# Side-chain changes in a minibinder against a Ruminococcus exonuclease

The target is an exonuclease from Ruminococcus, possibly a single domain of the full protein. The site considered here is formed by helices and adjoining strands and loops, and it mixes hydrophobic side chains with arginines.

Target sequence: MHMQGNKIVLDLEFTPIRDPDLQAVARSEILEIGAVKLNEQNAVLEEFQTYVKPQYSRVLPRVTVLTGITEETVATAPSYAEAMANFTDWIGSDCRSRFYTWSNSDQNVILNEADLKEQSLHDMFYTHWVDLQRLHQRMYGFTRQMNLTNALGSMQIYFEGTEHGALADARNTAKILKRLSNLQDVRERIQQSHITYNDSQSHGFTMGLVFKKK

Starting sequence of the 71-residue minibinder: GRTPAQRAEDERLLDRGVQLFLGVKQAQADGDRREARRLYRQLIDIRARTDSEEVALFANEVILFLNMPLD

A model of the two together, with the target as the first chain:
Amino acid sequence: MHMQGNKIVLDLEFTPIRDPDLQAVARSEILEIGAVKLNEQNAVLEEFQTYVKPQYSRVLPRVTVLTGITEETVATAPSYAEAMANFTDWIGSDCRSRFYTWSNSDQNVILNEADLKEQSLHDMFYTHWVDLQRLHQRMYGFTRQMNLTNALGSMQIYFEGTEHGALADARNTAKILKRLSNLQDVRERIQQSHITYNDSQSHGFTMGLVFKKK
Amino acid sequence: GRTPAQRAEDERLLDRGVQLFLGVKQAQADGDRREARRLYRQLIDIRARTDSEEVALFANEVILFLNMPLD
């Protein structure tokens, strides 16, 4: 019997790599991983958080202002290899877990740092991840993508925790995933946004799905 | 760059993707597995046939989000 995979909603905090030779491969190093594990009913099963000690980079002052992460915060943190091993163990390698982020750039950050450090990762990190920022934008017809805080506000979801903490951001991203999973919530939000569709009617598509225009 | 005609087609397919998402969810709620699969296959067809990166990415996001098994 095949086990259903879990949904992994994650967020990263990272700092720029300044060495030009290294920038050809990776532009940043991870400082923090935060993730929430959901079942198929979107119930929270577990949460994960780790800091990560960068090898080549310093925590820039701008990053500290934004995230609260300092050089001292990461001084005793696990290495990238150790953090990714711990994260992989937490995810569980025996299932078809699906990954969700507020932006697919987080996947690139992970993969590019692995390439830079010649680190093998589990195949799960090379799957197609769901970019919830793009899905949110397109489902509701926005011309521009919103940051997480604005997207939550537009849906009347209260932000819990401290913005730009990786686990707090992952938790709040999971709230949007839950809203996008609910048919009635999506229909209601489309109506409130006055999403504009082309005037074409679906030929052969059910007429009960015609949306309010403009 | 995309021509105005190509852009118009892209917008139609993006709108179609939203309609198909809601249609699949409604068919699932109705217990109509055949209709849900029929609409889901139209999403797959859009992803396979479009020459627009934007449309393909959106169709792919919807397909992954729905995670509907097919025979």

The binder meets this site with its first and third helices. Each round compares a variant with the baseline, the best design up to that point. All structures and binding changes are computational predictions, not measurements.

## Round 1: L to A at position 39

Binder L39, in helix 2, has no steady contact with the target. As long as L to A at position 39 is the only change, the binder is predicted to track the baseline closely. Alanine makes no steady contact either, consistent with a position outside the interface, and the baseline stands.

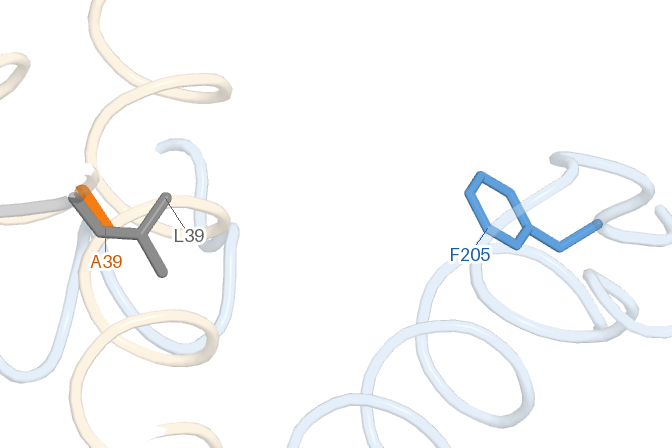
L to A at position 39 with target F205, showing the old side chain in gray, the new one in orange and the target residue in blue. The close-ups each come from a single predicted structure, whose polar contacts are dashed; the text counts only contacts that most of the models share.

## Round 2: D to A at position 15 and A to E at position 29

Neither D15 nor A29, both in binder helix 1, touches the target steadily. With both mutations in place, the target is predicted to be engaged far better than by the baseline.

E29 now rests against target L183, binder F58 gains contact with target L135, and A15 has no steady partner. The longer side chain at 29 may extend the interface, while alanine may stabilize the helix better than aspartate. Their contributions cannot be separated, and both are carried forward.

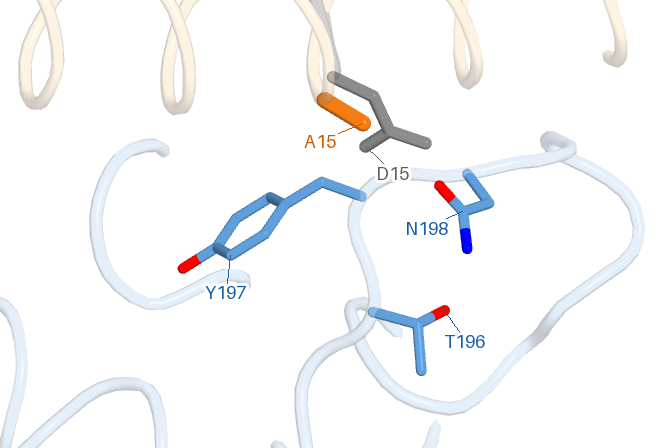
D to A at position 15, with target T196, Y197 and N198.

## Round 3: F to Y at position 58 and E to N at position 61

In binder helix 3, F58 lies against target L135, R138 and M139. Binder E61 touches target V130, D131 and R134, hydrogen-bonding to the D131 backbone and forming a salt bridge with R134. Following these mutations, the modelled complex shows impaired binding.

The pose shifts, Y58 lacks the M139 contact, and N61 holds only D131. Binder L22 also leaves target L183, although binder E11 gains a salt bridge with target R138. The lost charge, the added hydroxyl or both may be responsible. Neither mutation is kept.

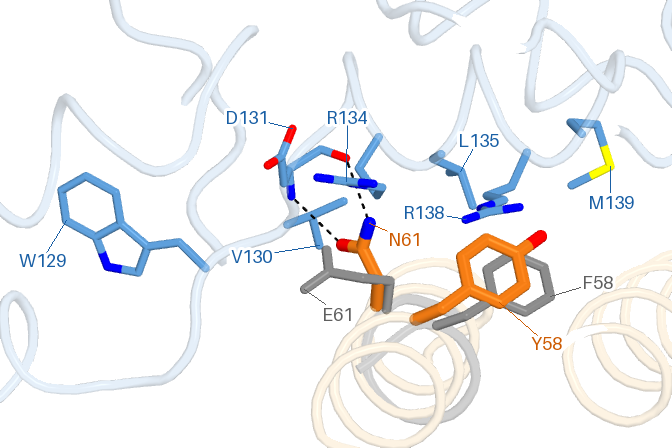
F to Y at position 58 and E to N at position 61, with target D131, R134, L135, R138 and M139.

## Round 4: E to D at position 61

This mutation shortens the binder acid that contacts target V130, D131 and R134 by one methylene group. Of note, it improves predicted affinity for the target.

D61 retains the salt bridge and the backbone hydrogen bond, and adds a hydrogen bond to target H128. The shorter acid appears to fit better, even though binder E54 and F58 lose some packing. This variant becomes the baseline.

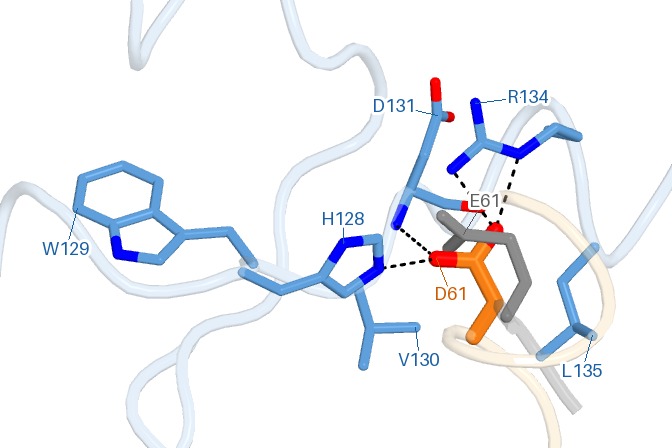
E to D at position 61, with target H128, V130, D131 and R134.

## Round 5: L to N at position 64

Binder L64, in helix 3, sits against target H128 and V130, and its backbone hydrogen-bonds to target R98. Incorporating asparagine is not expected to alter affinity appreciably.

N64 keeps the H128 contact and hydrogen-bonds to the backbone of target W129, while binder F65 picks up V130. These gains may offset the lost leucine contacts. The baseline retains L64.

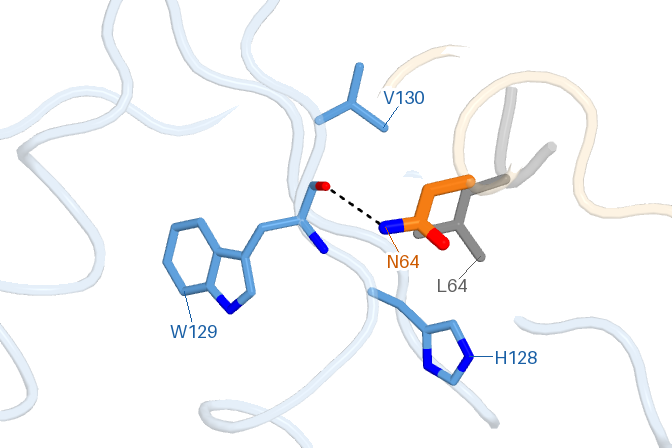
L to N at position 64, with target H128, W129 and V130.

## Round 6: E to M at position 29 and D to S at position 61

Binder E29 touches target L183, and D61 engages target H128, V130, D131 and R134. If both mutations are engineered into the binder, the target is predicted to find it a looser partner.

M29 still reaches L183. S61 keeps V130 and the D131 backbone bond but loses H128 and R134, making the missing carboxylate the likelier cause, though it is not isolated here. The pair is set aside.

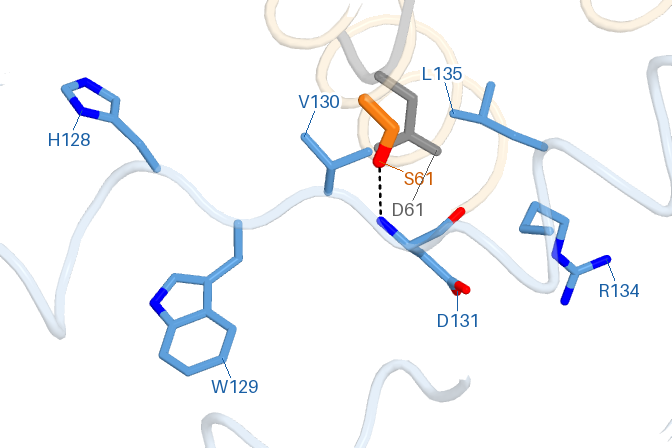
D to S at position 61, with target H128, V130, D131 and R134.

## Round 7: L to G at position 14 and N to Y at position 60

Binder L14, in helix 1, leans on target R138, while N60, in helix 3, touches and hydrogen-bonds to target H128. With both mutations included, the binder is predicted to stay level with the baseline.

G14 has no steady contact, and Y60 meets H128 without the hydrogen bond. Either the lost interactions matter little or the aromatic ring compensates. The baseline is unchanged.

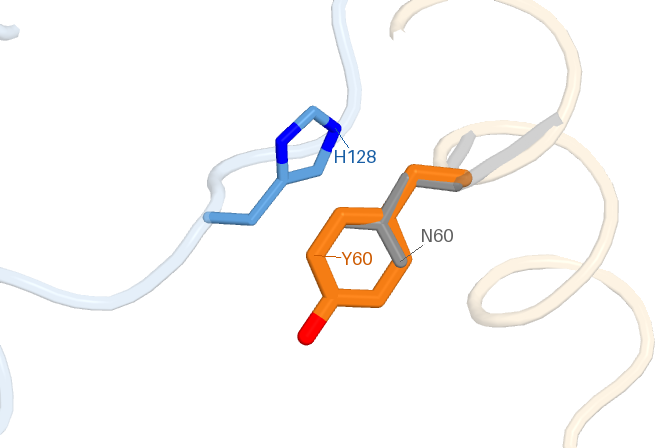
N to Y at position 60, with target H128.

## Round 8: A to I at position 15 and F to H at position 21

In binder helix 1, A15 has no steady partner and F21 rests on target M139. With these mutations in place, the modelled target is engaged less well than by the baseline.

I15 makes no steady contact and H21 still meets M139, so the contacts do not explain the decline. A polar ring may suit methionine less well, or β-branched isoleucine may destabilize the helix relative to alanine. Neither is retained.

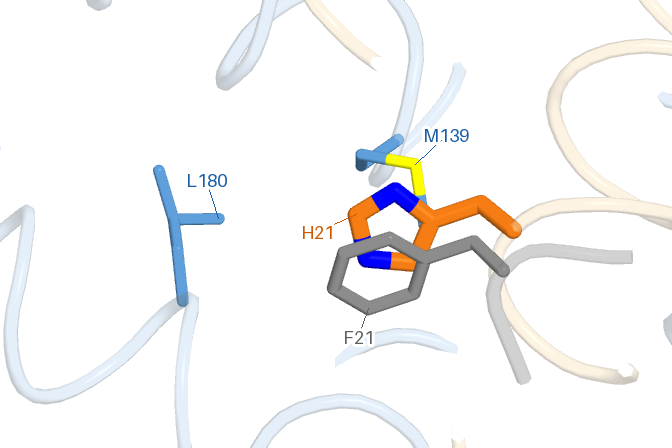
F to H at position 21, with target M139 and L180.

## Round 9: F to S at position 58 and L to Q at position 64

In this baseline, binder F58 covers target L135 and R138, and L64 contacts target R98, H128 and V130. Following the two mutations, the complex shows weaker predicted binding.

S58 only grazes target R134 and R138, whereas Q64 stays against H128 and V130 and hydrogen-bonds to the H128 backbone. Since position 64 tolerates an amide in round 5, removal of the ring is the more plausible cause. Both mutations are dropped.

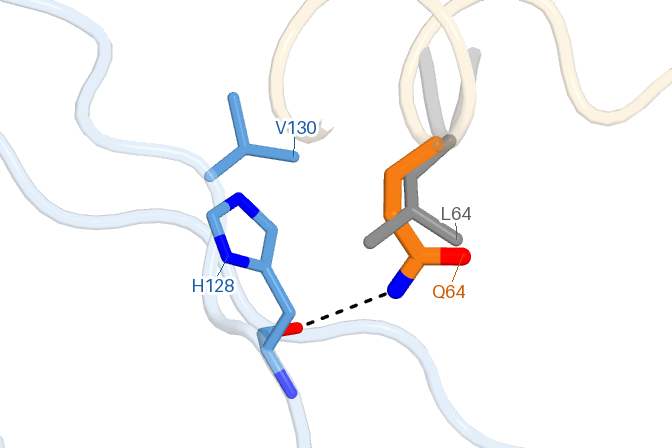
L to Q at position 64, with target H128 and V130.

## Round 10: D to N at position 61

Binder D61, which contacts target H128, V130, D131 and R134, becomes a neutral amide of similar size. This mutation weakens computed affinity for the target.

N61 holds only D131, and binder L57 loses its contact with R134. Binder E54 forms a salt bridge with that arginine, apparently without making up the deficit. As a single change, this argues that negative charge at 61 matters, and D61 stays.

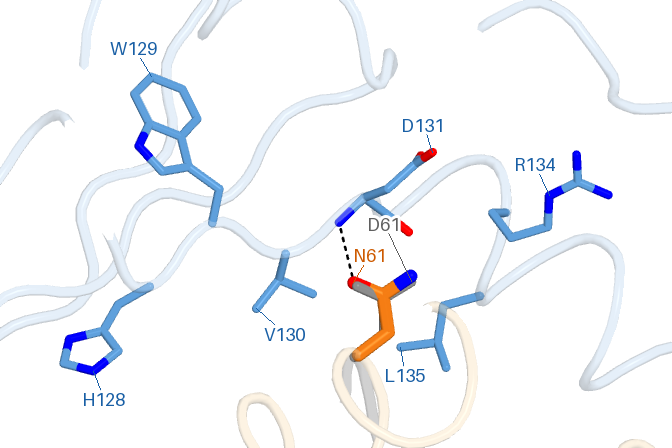
D to N at position 61, with target H128, V130, D131 and R134.

## Round 11: E to W at position 54

Binder E54, in helix 3, forms a salt bridge with target R138. Incorporating tryptophan is predicted to reduce affinity.

W54 finds no steady partner, so the mutation seems to surrender a charge pair without gaining any packing. The baseline keeps E54.

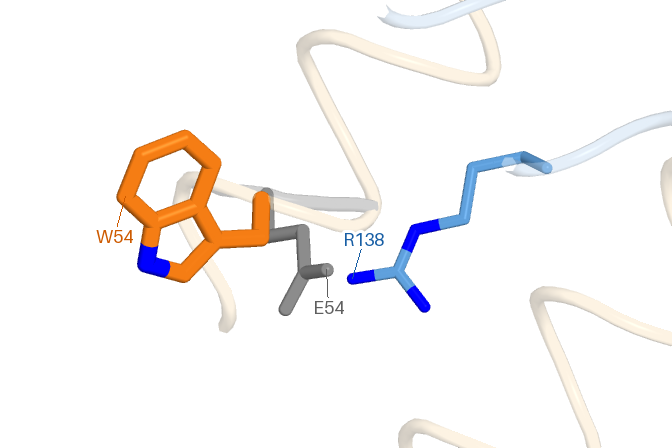
E to W at position 54, with target R138.

## Round 12: E to Q at position 11 and M to V at position 68

Binder E11, in helix 1, also forms a salt bridge with target R138, while M68, in the C-terminal loop, has no steady contact. If both mutations are built in, the target is expected to find the binder a tighter partner.

Q11 gives up the salt bridge, and V68 only brushes target M1 and H2. Elsewhere, binder E54 settles against R138, L64 reaches target M3, and the N67 backbone hydrogen-bonds to target H2. The benefit may therefore be indirect, through better seating of the loop. Neither mutation can be credited alone, and both enter the baseline.

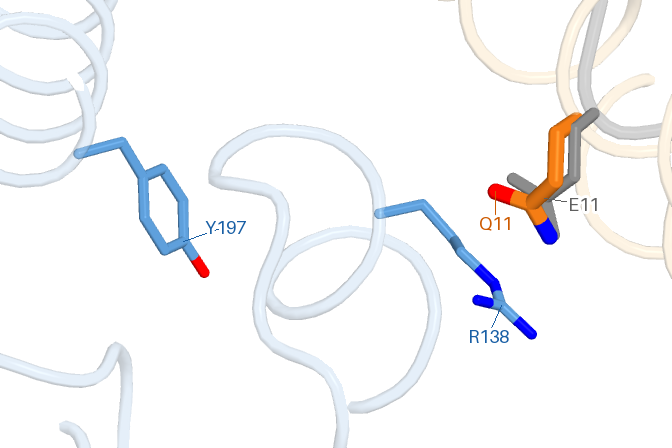
E to Q at position 11, with target R138 and Y197.

## Round 13: F to M at position 58 and I to T at position 63

Binder F58 now lies against target L135, R138 and M139, and I63, also in helix 3, just skims target M1. As long as both mutations are included, the binder is predicted to underperform the baseline by a wide margin.

The variant cannot be placed reliably on the target, so its contacts offer no explanation. Loss of the ring would fit the other position 58 variants, but threonine could also disturb the helix. Neither is carried forward.

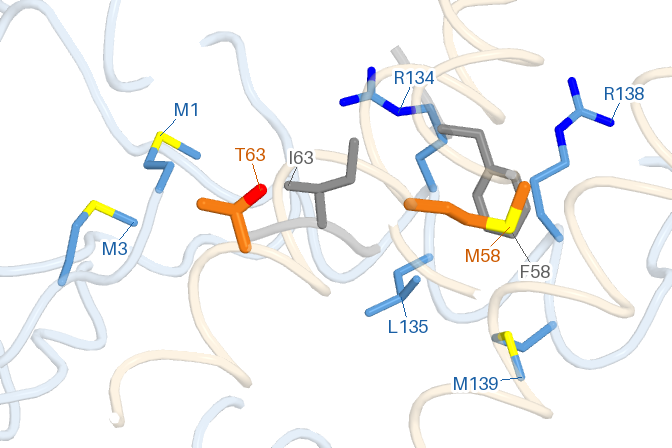
F to M at position 58 and I to T at position 63, laid onto the baseline pose, with target M1, L135, R138 and M139.

## Round 14: F to I at position 21 and N to H at position 67

Binder F21 touches target M139. N67, in the binder's C-terminal loop, hydrogen-bonds with target H2 and M3 and rests against M3 and R98. With these mutations in place, predicted engagement of the target is worse than in the baseline.

The pose shifts and I21 still meets M139. H67 hydrogen-bonds to R98 but loses the target's N-terminus, and binder F65 exchanges target L132 for L177. Either mutation could drive this rearrangement, and both are discarded.

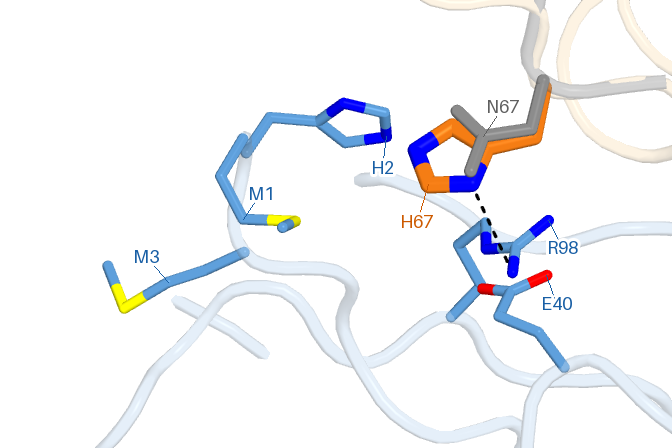
N to H at position 67, with target H2, M3 and R98.

## Round 15: L to Y at position 14 and L to M at position 57

Binder L14 lies against target R138, and L57, in helix 3, against target R134. Following both mutations, the modelled complex shows essentially unchanged binding.

Each new residue keeps its partner. Y14 adds a hydrogen bond to R138 while binder E54 loses its packing there, perhaps an even trade. Both leucines remain in the baseline.

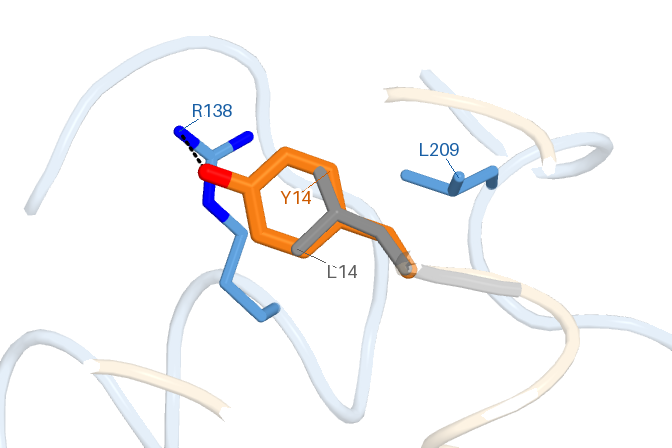
L to Y at position 14, with target R138 and L209.

## Round 16: K to R at position 25 and N to D at position 67

Binder K25, in helix 1, hydrogen-bonds to the backbone of target S181 and touches L183, while N67 contacts target H2, M3 and R98. Together, the mutations leave predicted affinity about as it is.

R25 reproduces the lysine's contacts. In a shifted pose, D67 forms salt bridges with target R96 and R98, which may balance the contacts lost at the target's N-terminus. The baseline stands.

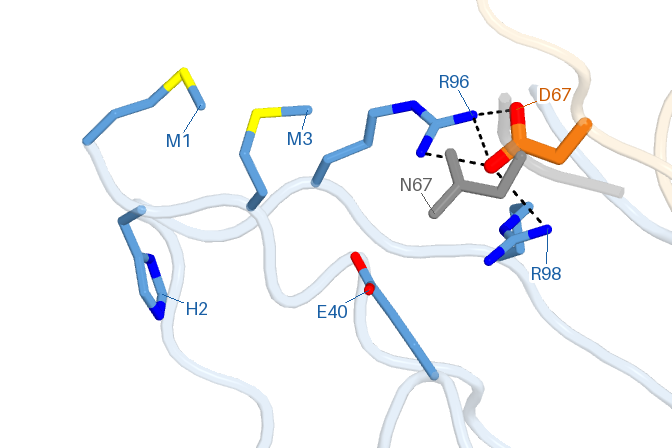
N to D at position 67, with target H2, M3, R96 and R98.

## The resulting design and the target's preferences

The best design is that of round 12, which is predicted to bind far better than the start and has a confidently modelled interface. It carries E to Q at position 11, D to A at position 15, A to E at position 29, E to D at position 61 and M to V at position 68.

Final sequence: GRTPAQRAEDQRLLARGVQLFLGVKQAQEDGDRREARRLYRQLIDIRARTDSEEVALFANDVILFLNVPLD

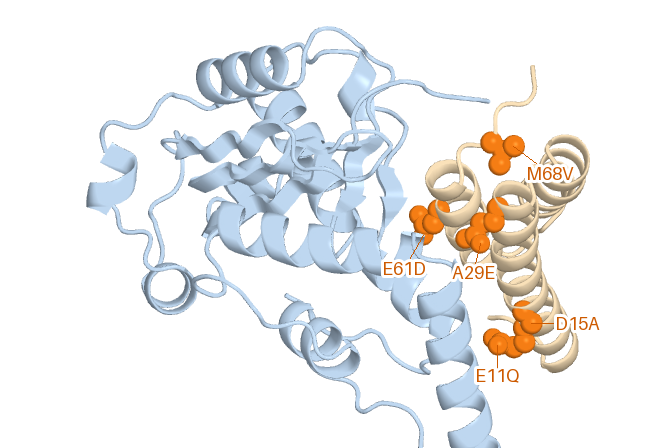
The final complex, with the target in pale blue, the binder in pale orange and side chains that differ from the start as orange spheres.

The predictions most clearly favor two acids on binder helix 3: glutamate at 54, facing target R138, and aspartate in preference to glutamate at 61, facing target R134 and the D131 backbone. They also appear to favor phenylalanine at 58, against target L135, R138 and M139, and at 21, against M139, although every replacement of these rings comes with a second mutation.

Binder V18, L22, Q26 and F65 complete much of the interface but are never varied. A side chain long enough to reach target L183 from position 29 may help, as may a loop seated against the target's N-terminus through N67. Binder positions 14, 25, 57, 60 and 64 accept some substitution without predicted gain, and 67 accepts aspartate alongside R25.

The modelled results advise against neutral residues at 61, tryptophan in place of the acid at 54 and, more tentatively, smaller or more polar replacements for the phenylalanines at 21 and 58.